The target is the DNA-binding protein HU from Bacteroidales.

Target sequence: MTNQELIAALAKRLSWTQRQTSEVLEATVSIINSNLEENNSVNIQGFGLFETKKKAERISVNPVSKQRFLVPPKITLSFRPGQTIKENLKKLEINE

Starting minibinder sequence: MVKRKIRKLIRKLKRIAKTQPKPFRRLIERTVKMLEDIVKGKASKKKVERFQEKNNKEAAKGSEELRFLNALLNIAIDLAFAAQ

This is the structural model for those sequences.
Amino acid sequence: MTNQELIAALAKRLSWTQRQTSEVLEATVSIINSNLEENNSVNIQGFGLFETKKKAERISVNPVSKQRFLVPPKITLSFRPGQTIKENLKKLEINE
Amino acid sequence: MVKRKIRKLIRKLKRIAKTQPKPFRRLIERTVKMLEDIVKGKASKKKVERFQEKNNKEAAKGSEELRFLNALLNIAIDLAFAAQ
Repeated sequence: MTNQELIAALAKRLSWTQRQTSEVLEATVSIINSNLEENNSVNIQGFGLFETKKKAERISVNPVSKQRFLVPPKITLSFRPGQTIKENLKKLEINE
Repeated sequence: MVKRKIRKLIRKLKRIAKTQPKPFRRLIERTVKMLEDIVKGKASKKKVERFQEKNNKEAAKGSEELRFLNALLNIAIDLAFAAQ
């Protein structure tokens, strides 16, 4: 499903124009991104948890020179599916 | 910065509400007021939870489309509150 197909489906179900639907979706995505940049986690009820994780500073060894060097800390984004979606996926039969 | 983006969402929802049938318009308008309270720092977690419980009970009596809209608006409320 493409972004345009999603917009069309949502607009039809809500009886909104496609333009209004696109604008609200874009604003919602922007809010999610800003929260992750500022607050490190976003929980969407019934779907899952978006969070940032800080990977700690560590020391590694150059395999050629054998010298130790500092690997700086970094922030990564992760998604943890909620229990509801996990349970629903378990109910699906995979016959193919 | 998040507050500005929430205010932008509020403006878009207000425009949509003007063209909606009464049960949908009412739900959107109530949600807009809650979002405004959240942005102003005037909404506690308890107040938000009670607001969503009331809306969930009311939507459960409505159409499938009203329940769907309520679920989407609950996401918007949760996102705005997380920015506090």

Every structure and outcome here comes from computational prediction, and no binding has been measured.

## Candidate 1

Binder Lys5 and Ile16 lie in helix 1, with unknown contacts because the starting design has no reliable placement on the target. Is complex formation predicted to be favoured or disfavoured by Lys5 to Tyr with Ile16 to Tyr?

Result: Disfavoured in the prediction, so the starting design remains the parent sequence, the one that receives the next mutations. The placement is still uncertain, leaving no contacts to explain the loss.

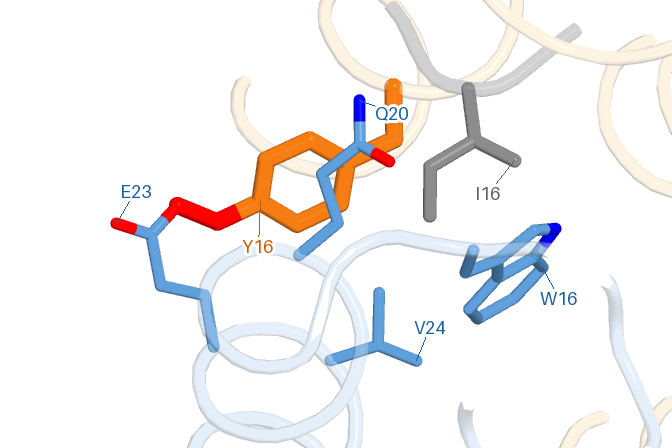
Ile16 to Tyr, with the old side chain gray, the new one orange, and target Trp16, Gln20, Glu23 and Val24 blue. The close-ups each come from a single predicted structure, whose polar contacts are dashed; some don't hold up in repeat predictions, and the text doesn't count them.

## Candidate 2

Binder Glu65, in helix 4, likewise has no assignable partner. What is the expected binding outcome of Glu65 to Arg?

Result: Likely improved, and Arg65 joins the parent sequence. The binder now takes a defined position, with Arg65 lying against target Arg13, Leu14 and Ser15 and hydrogen bonding to that serine. Arginine may suit this spot because it combines a long stem for packing with a tip that donates hydrogen bonds.

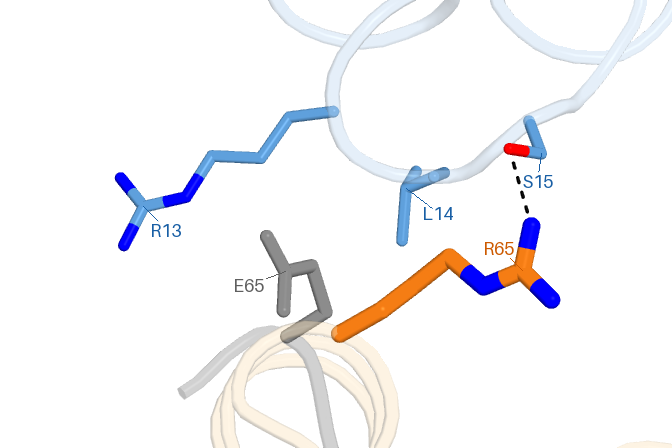
Glu65 to Arg beside target Arg13, Leu14 and Ser15.

## Candidate 3

Binder Glu64, in helix 4, forms a salt bridge with target Arg13. How does predicted affinity change with Glu64 to Thr?

Result: Predicted affinity falls, and Glu64 stays. Threonine makes no lasting contact with the target, probably because its short, branched side chain cannot reach the arginine.

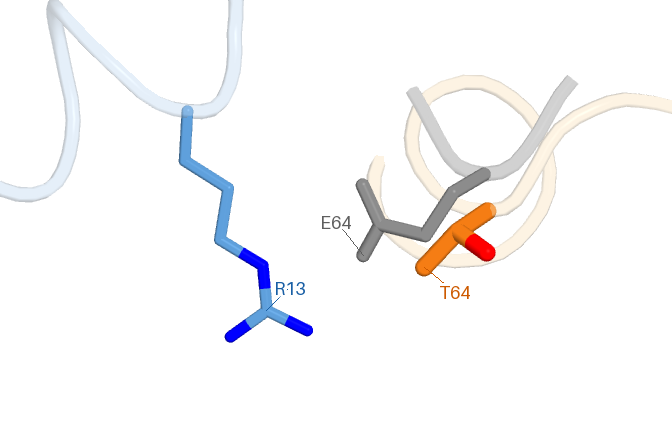
Glu64 to Thr, shown with target Arg13.

## Candidate 4

In helix 4, binder Arg65 meets target Arg13, Leu14 and Ser15, while binder Phe68 rests against target Leu10, Arg13 and Leu14. Do Arg65 to Ile and Phe68 to Tyr together favour or disfavour the modelled complex?

Result: The modelled complex is strongly disfavoured, and neither mutation is kept. The binder can no longer be placed with confidence. Losing the hydrogen bond to target Ser15 could contribute, as could adding a hydroxyl near the target's leucines, but the two effects cannot be separated.

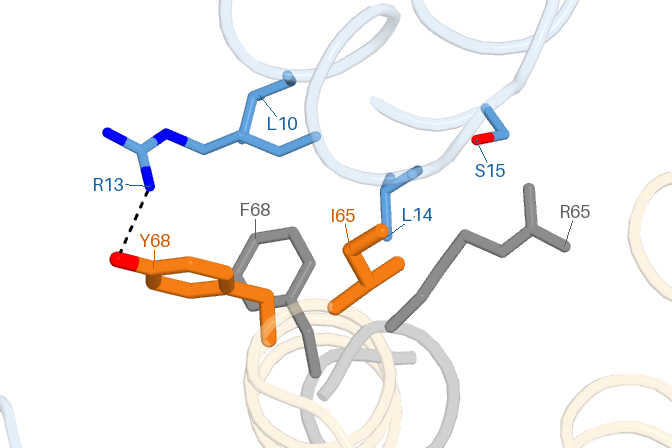
Arg65 to Ile and Phe68 to Tyr, with target Leu10, Arg13, Leu14 and Ser15.

## Candidate 5

Binder Lys12, in helix 1, lies against target Glu23 without forming a salt bridge. How is Lys12 to Ile expected to bind relative to the parent sequence?

Result: Likely better, and Ile12 is carried forward. It touches the same glutamate, so the contacts alone do not explain the gain. A compact nonpolar side chain may fit against this target helix better than a flexible, charged one.

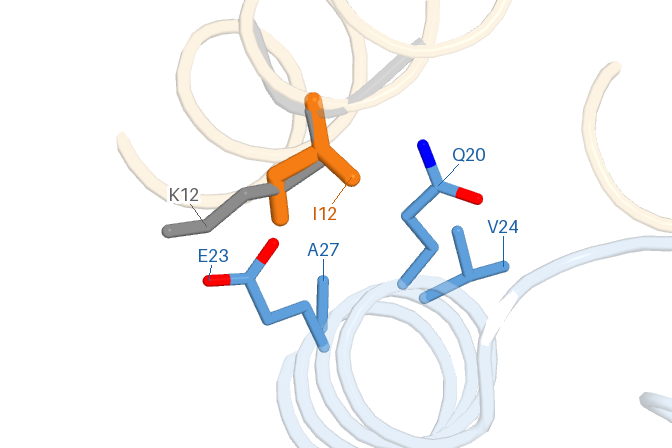
Lys12 to Ile near target Gln20, Glu23, Val24 and Ala27.

## Candidate 6

Binder Met1, in the terminal loop, grazes target Glu38, and binder Arg15, in helix 1, forms a salt bridge with target Glu23. What happens to predicted affinity with Met1 to Asn and Arg15 to Tyr?

Result: Predicted affinity holds steady, and the parent sequence is retained. Asn1 still grazes target Glu38, while Tyr15 gives up the salt bridge for a faint contact with target Gln20. That bridge appears dispensable here.

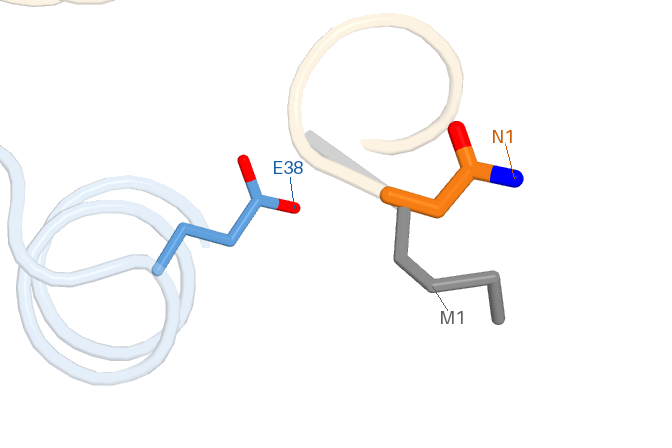
Met1 to Asn, shown with target Glu38.

## Candidate 7

Binder Val2, at the start of helix 1, nestles against target Ser34 and Asn35. Is complex formation predicted to be favoured or disfavoured by Val2 to Asn?

Result: Disfavoured in the prediction, so Val2 stays. Asn2 hydrogen bonds to target Ser34 and Glu38, while binder Lys5 trades its hydrogen bond to target Ser30 for packing against target Ser30 and Ser34. The new bonds must compete with water and may not repay the loss of valine's fit.

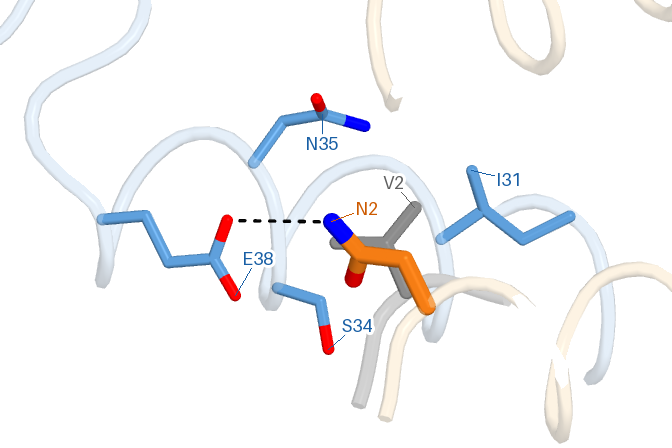
Val2 to Asn near target Ile31, Ser34, Asn35 and Glu38.

## Candidate 8

In helix 4, binder Leu72 contacts target Leu14, and binder Ala82 skims target Asn35, Asn40 and Ser41. What binding outcome is expected from Leu72 to Phe with Ala82 to Lys?

Result: Likely impaired, and both mutations are dropped. Phe72 meets target Trp16 and Val24 instead, and Lys82 only brushes target Asn35. Binder Val2 loses target Asn35, and binder Lys5 shifts from target Ile31 toward Ser30 and Ser34. The added bulk may unseat the binder, though either mutation could be responsible.

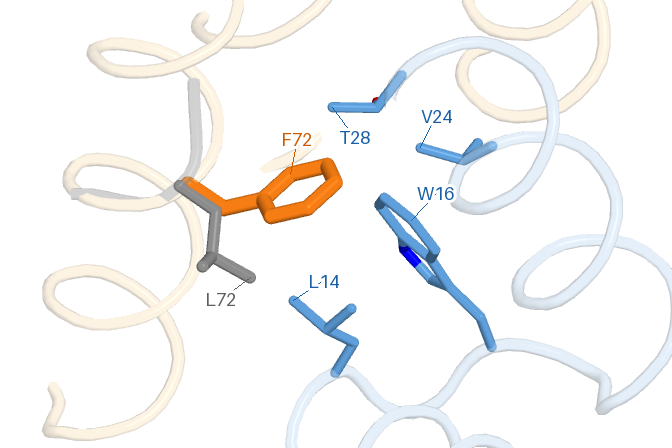
Leu72 to Phe among target Leu14, Trp16, Val24 and Thr28.

## Candidate 9

Binder Phe68 rests against target Leu10, Arg13 and Leu14, and farther along helix 4, binder Leu79 meets target Ile32. How does predicted affinity respond to Phe68 to Asp with Leu79 to Ala?

Result: Predicted affinity rises sharply, and both mutations enter the parent sequence. Asp68 forms a salt bridge with target Arg13, while Ala79 sits against target Ile31 and Ile32 and makes a backbone hydrogen bond to target Asn35. Binder Leu72 moves from target Leu14 to Trp16, binder Asp78 reaches target Ile44, and binder Gln52 hydrogen bonds to target Gln45. Smaller side chains may let helix 4 settle closer, but the credit belongs to the pair.

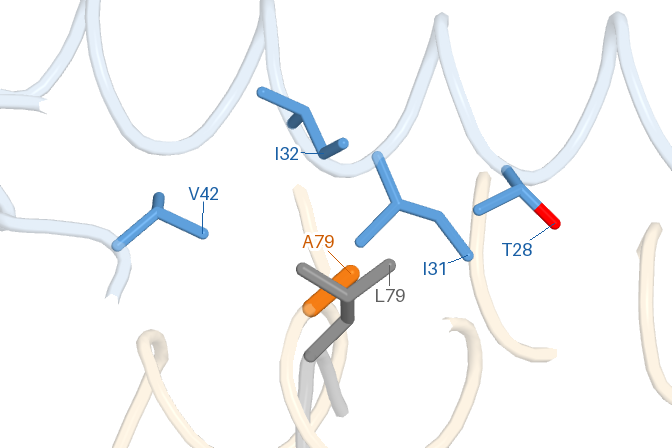
Leu79 to Ala among target Thr28, Ile31, Ile32 and Val42.

## Candidate 10

In helix 4, binder Asp68 pairs with target Arg13, and binder Ala76 just reaches target Thr28. Do Asp68 to Thr and Ala76 to Gln together favour or disfavour the modelled complex?

Result: Neither; predicted formation is about the same, and the parent sequence stands. Thr68 lies against target Arg13 and Leu14, and Gln76 packs and hydrogen bonds with target Thr28. These contacts may offset the loss of the salt bridge and of some packing by binder Leu9, Ala79 and Ala82.

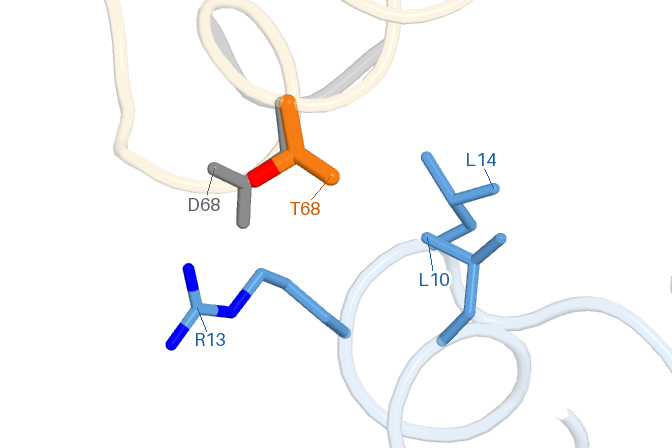
Asp68 to Thr beside target Leu10, Arg13 and Leu14.

## Candidate 11

Binder Met1 makes only a glancing contact with target Glu38 from its loop. How is Met1 to Asn alone expected to affect binding?

Result: Binding is likely comparable, and Met1 stays. Asparagine touches the glutamate just as lightly, suggesting that this end of the chain contributes little.

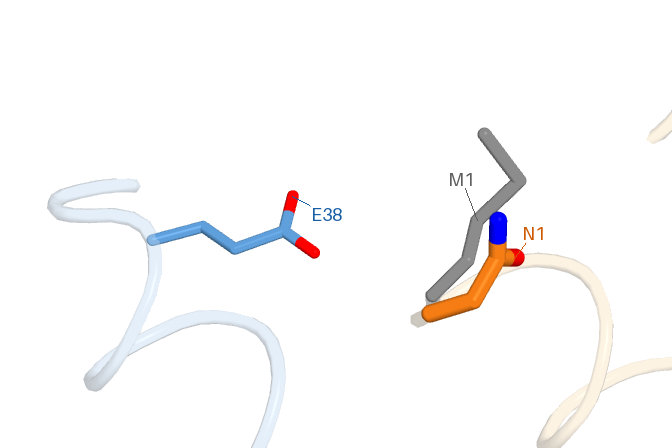
Met1 to Asn near target Glu38.

## Candidate 12

Binder Ile12, in helix 1, leans on target Glu23. What does Ile12 to Val do to predicted affinity?

Result: Predicted affinity holds steady, and Ile12 is retained. Valine keeps the same contact with one carbon fewer, so a branched nonpolar side chain seems to matter more than its exact length.

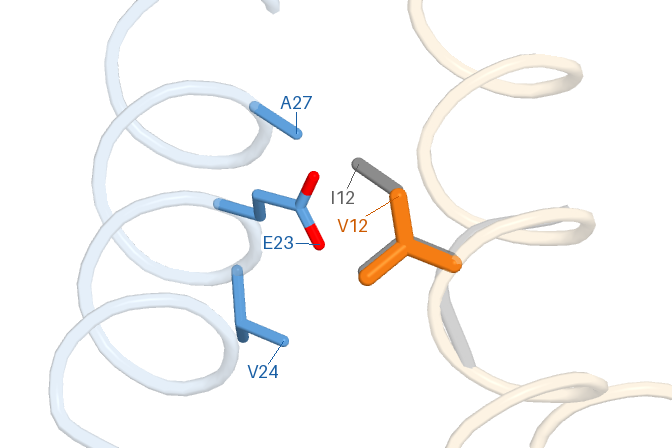
Ile12 to Val near target Glu23, Val24 and Ala27.

## Candidate 13

In helix 4, binder Arg65 now lies along target Leu14 and Ser15, and binder Ala76 grazes target Thr28. Is complex formation predicted to be favoured or disfavoured by Arg65 to Asn with Ala76 to His?

Result: Disfavoured in the prediction, and neither is kept. Asn65 packs and hydrogen bonds with target Arg13, including its backbone, and His76 packs and hydrogen bonds with target Thr28. However, binder Lys5 and Ala79 lose target Ile31, and binder Leu9 loses target Val24. Lost nonpolar packing may outweigh the new bonds, though neither mutation can be singled out.

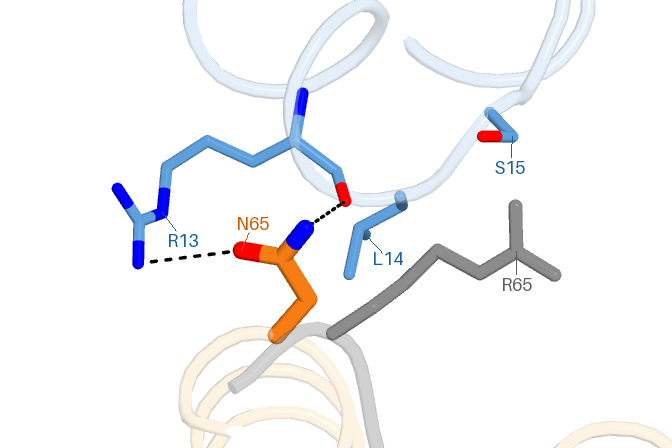
Arg65 to Asn beside target Arg13, Leu14 and Ser15.

## Candidate 14

Binder Asp68 and its helix 4 neighbour Glu64 both form salt bridges with target Arg13. What is the expected binding outcome of Asp68 to Arg?

Result: Likely impaired, so Asp68 stays. Arg68 presses against target Arg13, bringing two positive charges together, and binder Glu64 loses its bridge too. Repulsion is the probable cause.

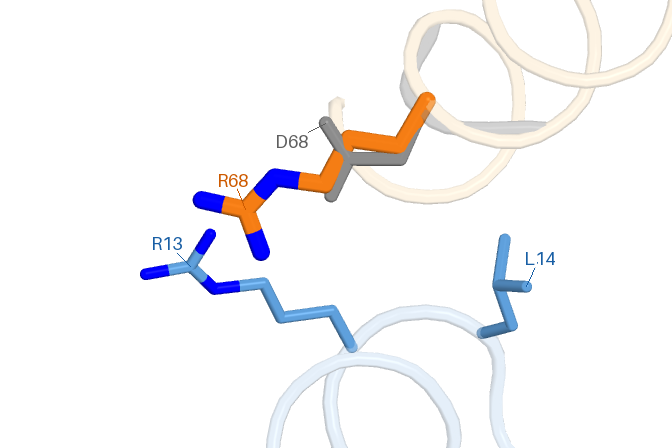
Asp68 to Arg beside target Arg13 and Leu14.

## Candidate 15

Binder Arg65 reaches from helix 4 to target Leu14 and Ser15. How does predicted affinity change with Arg65 to Leu?

Result: Predicted affinity falls, and Arg65 is retained. Leu65 contacts target Arg13 and Leu14 but misses Ser15. Among other shifts, binder Lys5 leaves target Ile31, and binder Gln20 gains a hydrogen bond to target Trp16. Leucine may lack the reach and polar tip that suit the target's loop.

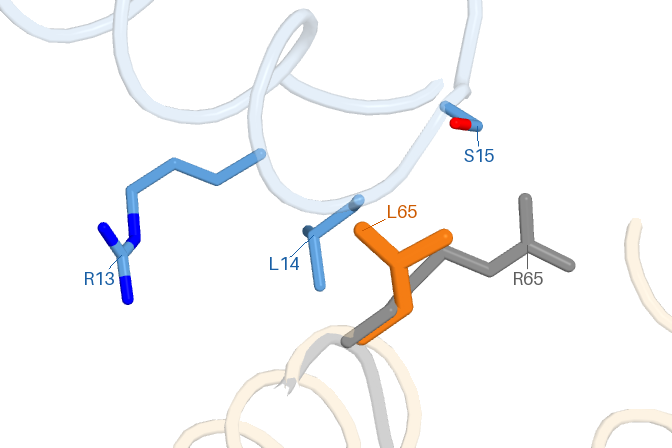
Arg65 to Leu beside target Arg13, Leu14 and Ser15.

## Candidate 16

In helix 1, binder Ile6 touches target Ile31, and binder Ile16 touches target Trp16 and Gln20. Do Ile6 to Leu and Ile16 to Leu together favour or disfavour the modelled complex?

Result: Neither; predicted formation is essentially unaffected, and the parent sequence stands. Both leucines keep the same partners. Binder Ile12 takes over target Val24 from binder Leu9, while binder Leu69 and Ala79 lose some packing. Similar size and nonpolar character probably make the swaps tolerable.

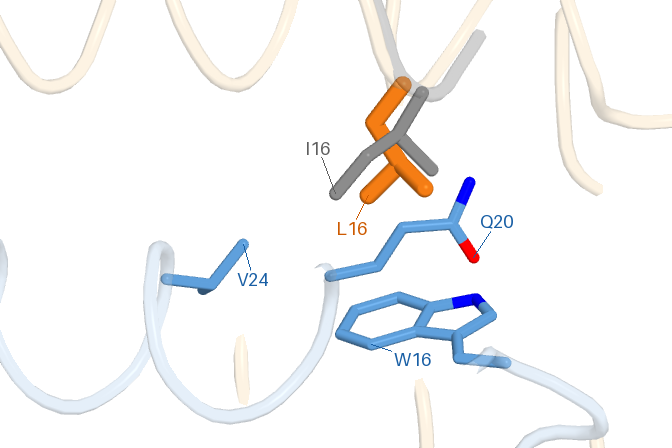
Ile16 to Leu near target Trp16, Gln20 and Val24.

## Candidate 17

Binder Glu64, in helix 4, pairs its charge with target Arg13. How is Glu64 to Gln expected to bind relative to the parent sequence?

Result: Likely about as well, and Glu64 stays. Glutamine keeps only a light touch on the arginine. Its length may serve where threonine's does not, or binder Asp68, absent from the threonine candidate, may make this charge redundant.

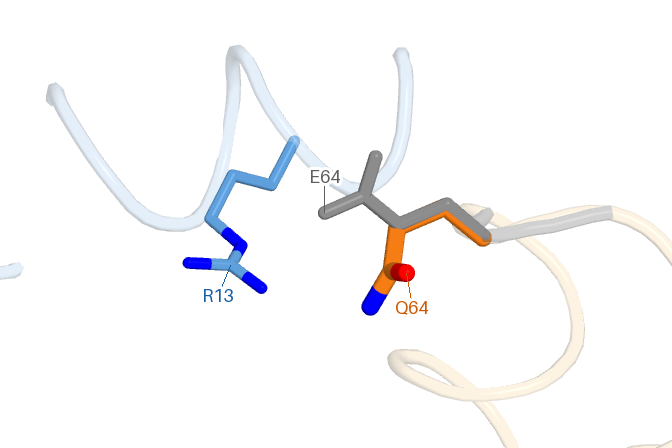
Glu64 to Gln, shown with target Arg13.

## What the target asks of a binder

The best design overall is candidate 9, which carries Lys12 to Ile, Glu65 to Arg, Phe68 to Asp and Leu79 to Ala. It is predicted to bind far better than the starting design, with a confidently modelled interface.

Final sequence: MVKRKIRKLIRILKRIAKTQPKPFRRLIERTVKMLEDIVKGKASKKKVERFQEKNNKEAAKGSERLRDLNALLNIAIDAAFAAQ

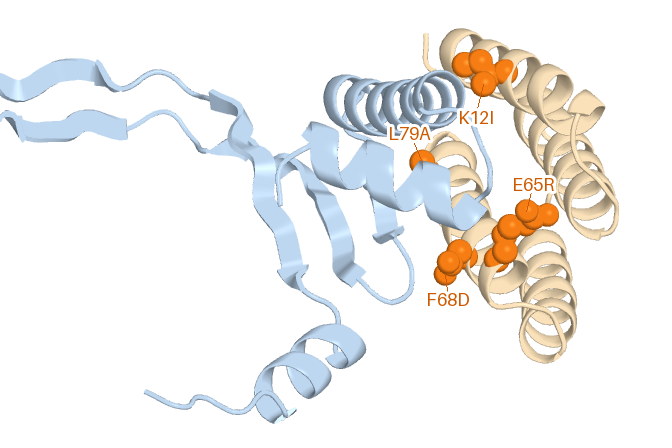
The whole final complex, with the target pale blue, the binder pale orange and side chains that differ from the start as orange spheres.

Two binder helices carry most of the modelled interface. In helix 1, the predictions favour aliphatic side chains: Val2 against target Ser34 and Asn35, Ile6 and Leu9 against target Ile31, isoleucine or valine at 12 against target Glu23, and Ile16 against target Trp16. Leucine is tolerated at binder positions 6 and 16, while binder Met1 and Arg15 appear replaceable.

In helix 4, they favour arginine at 65 beside target Leu14 and Ser15, and glutamate or glutamine at 64 near target Arg13. They also favour the small pair Asp68 and Ala79, facing target Arg13 and target Ile31 and Ile32 respectively, although Thr68 serves alongside Gln76. Binder Leu69 and Leu72 cover target Trp16, binder Ile75 and Asp78 meet target Ile44, and binder Asp78 and Gln52, from helix 3, hydrogen bond to target Gln45.

The predictions disfavour a positive charge at binder position 68, threonine at 64, the tested replacements for Arg65, and added bulk at 72 and 82 together. They also disfavour trading snug nonpolar packing for extra hydrogen bonds, as asparagine does at binder position 2.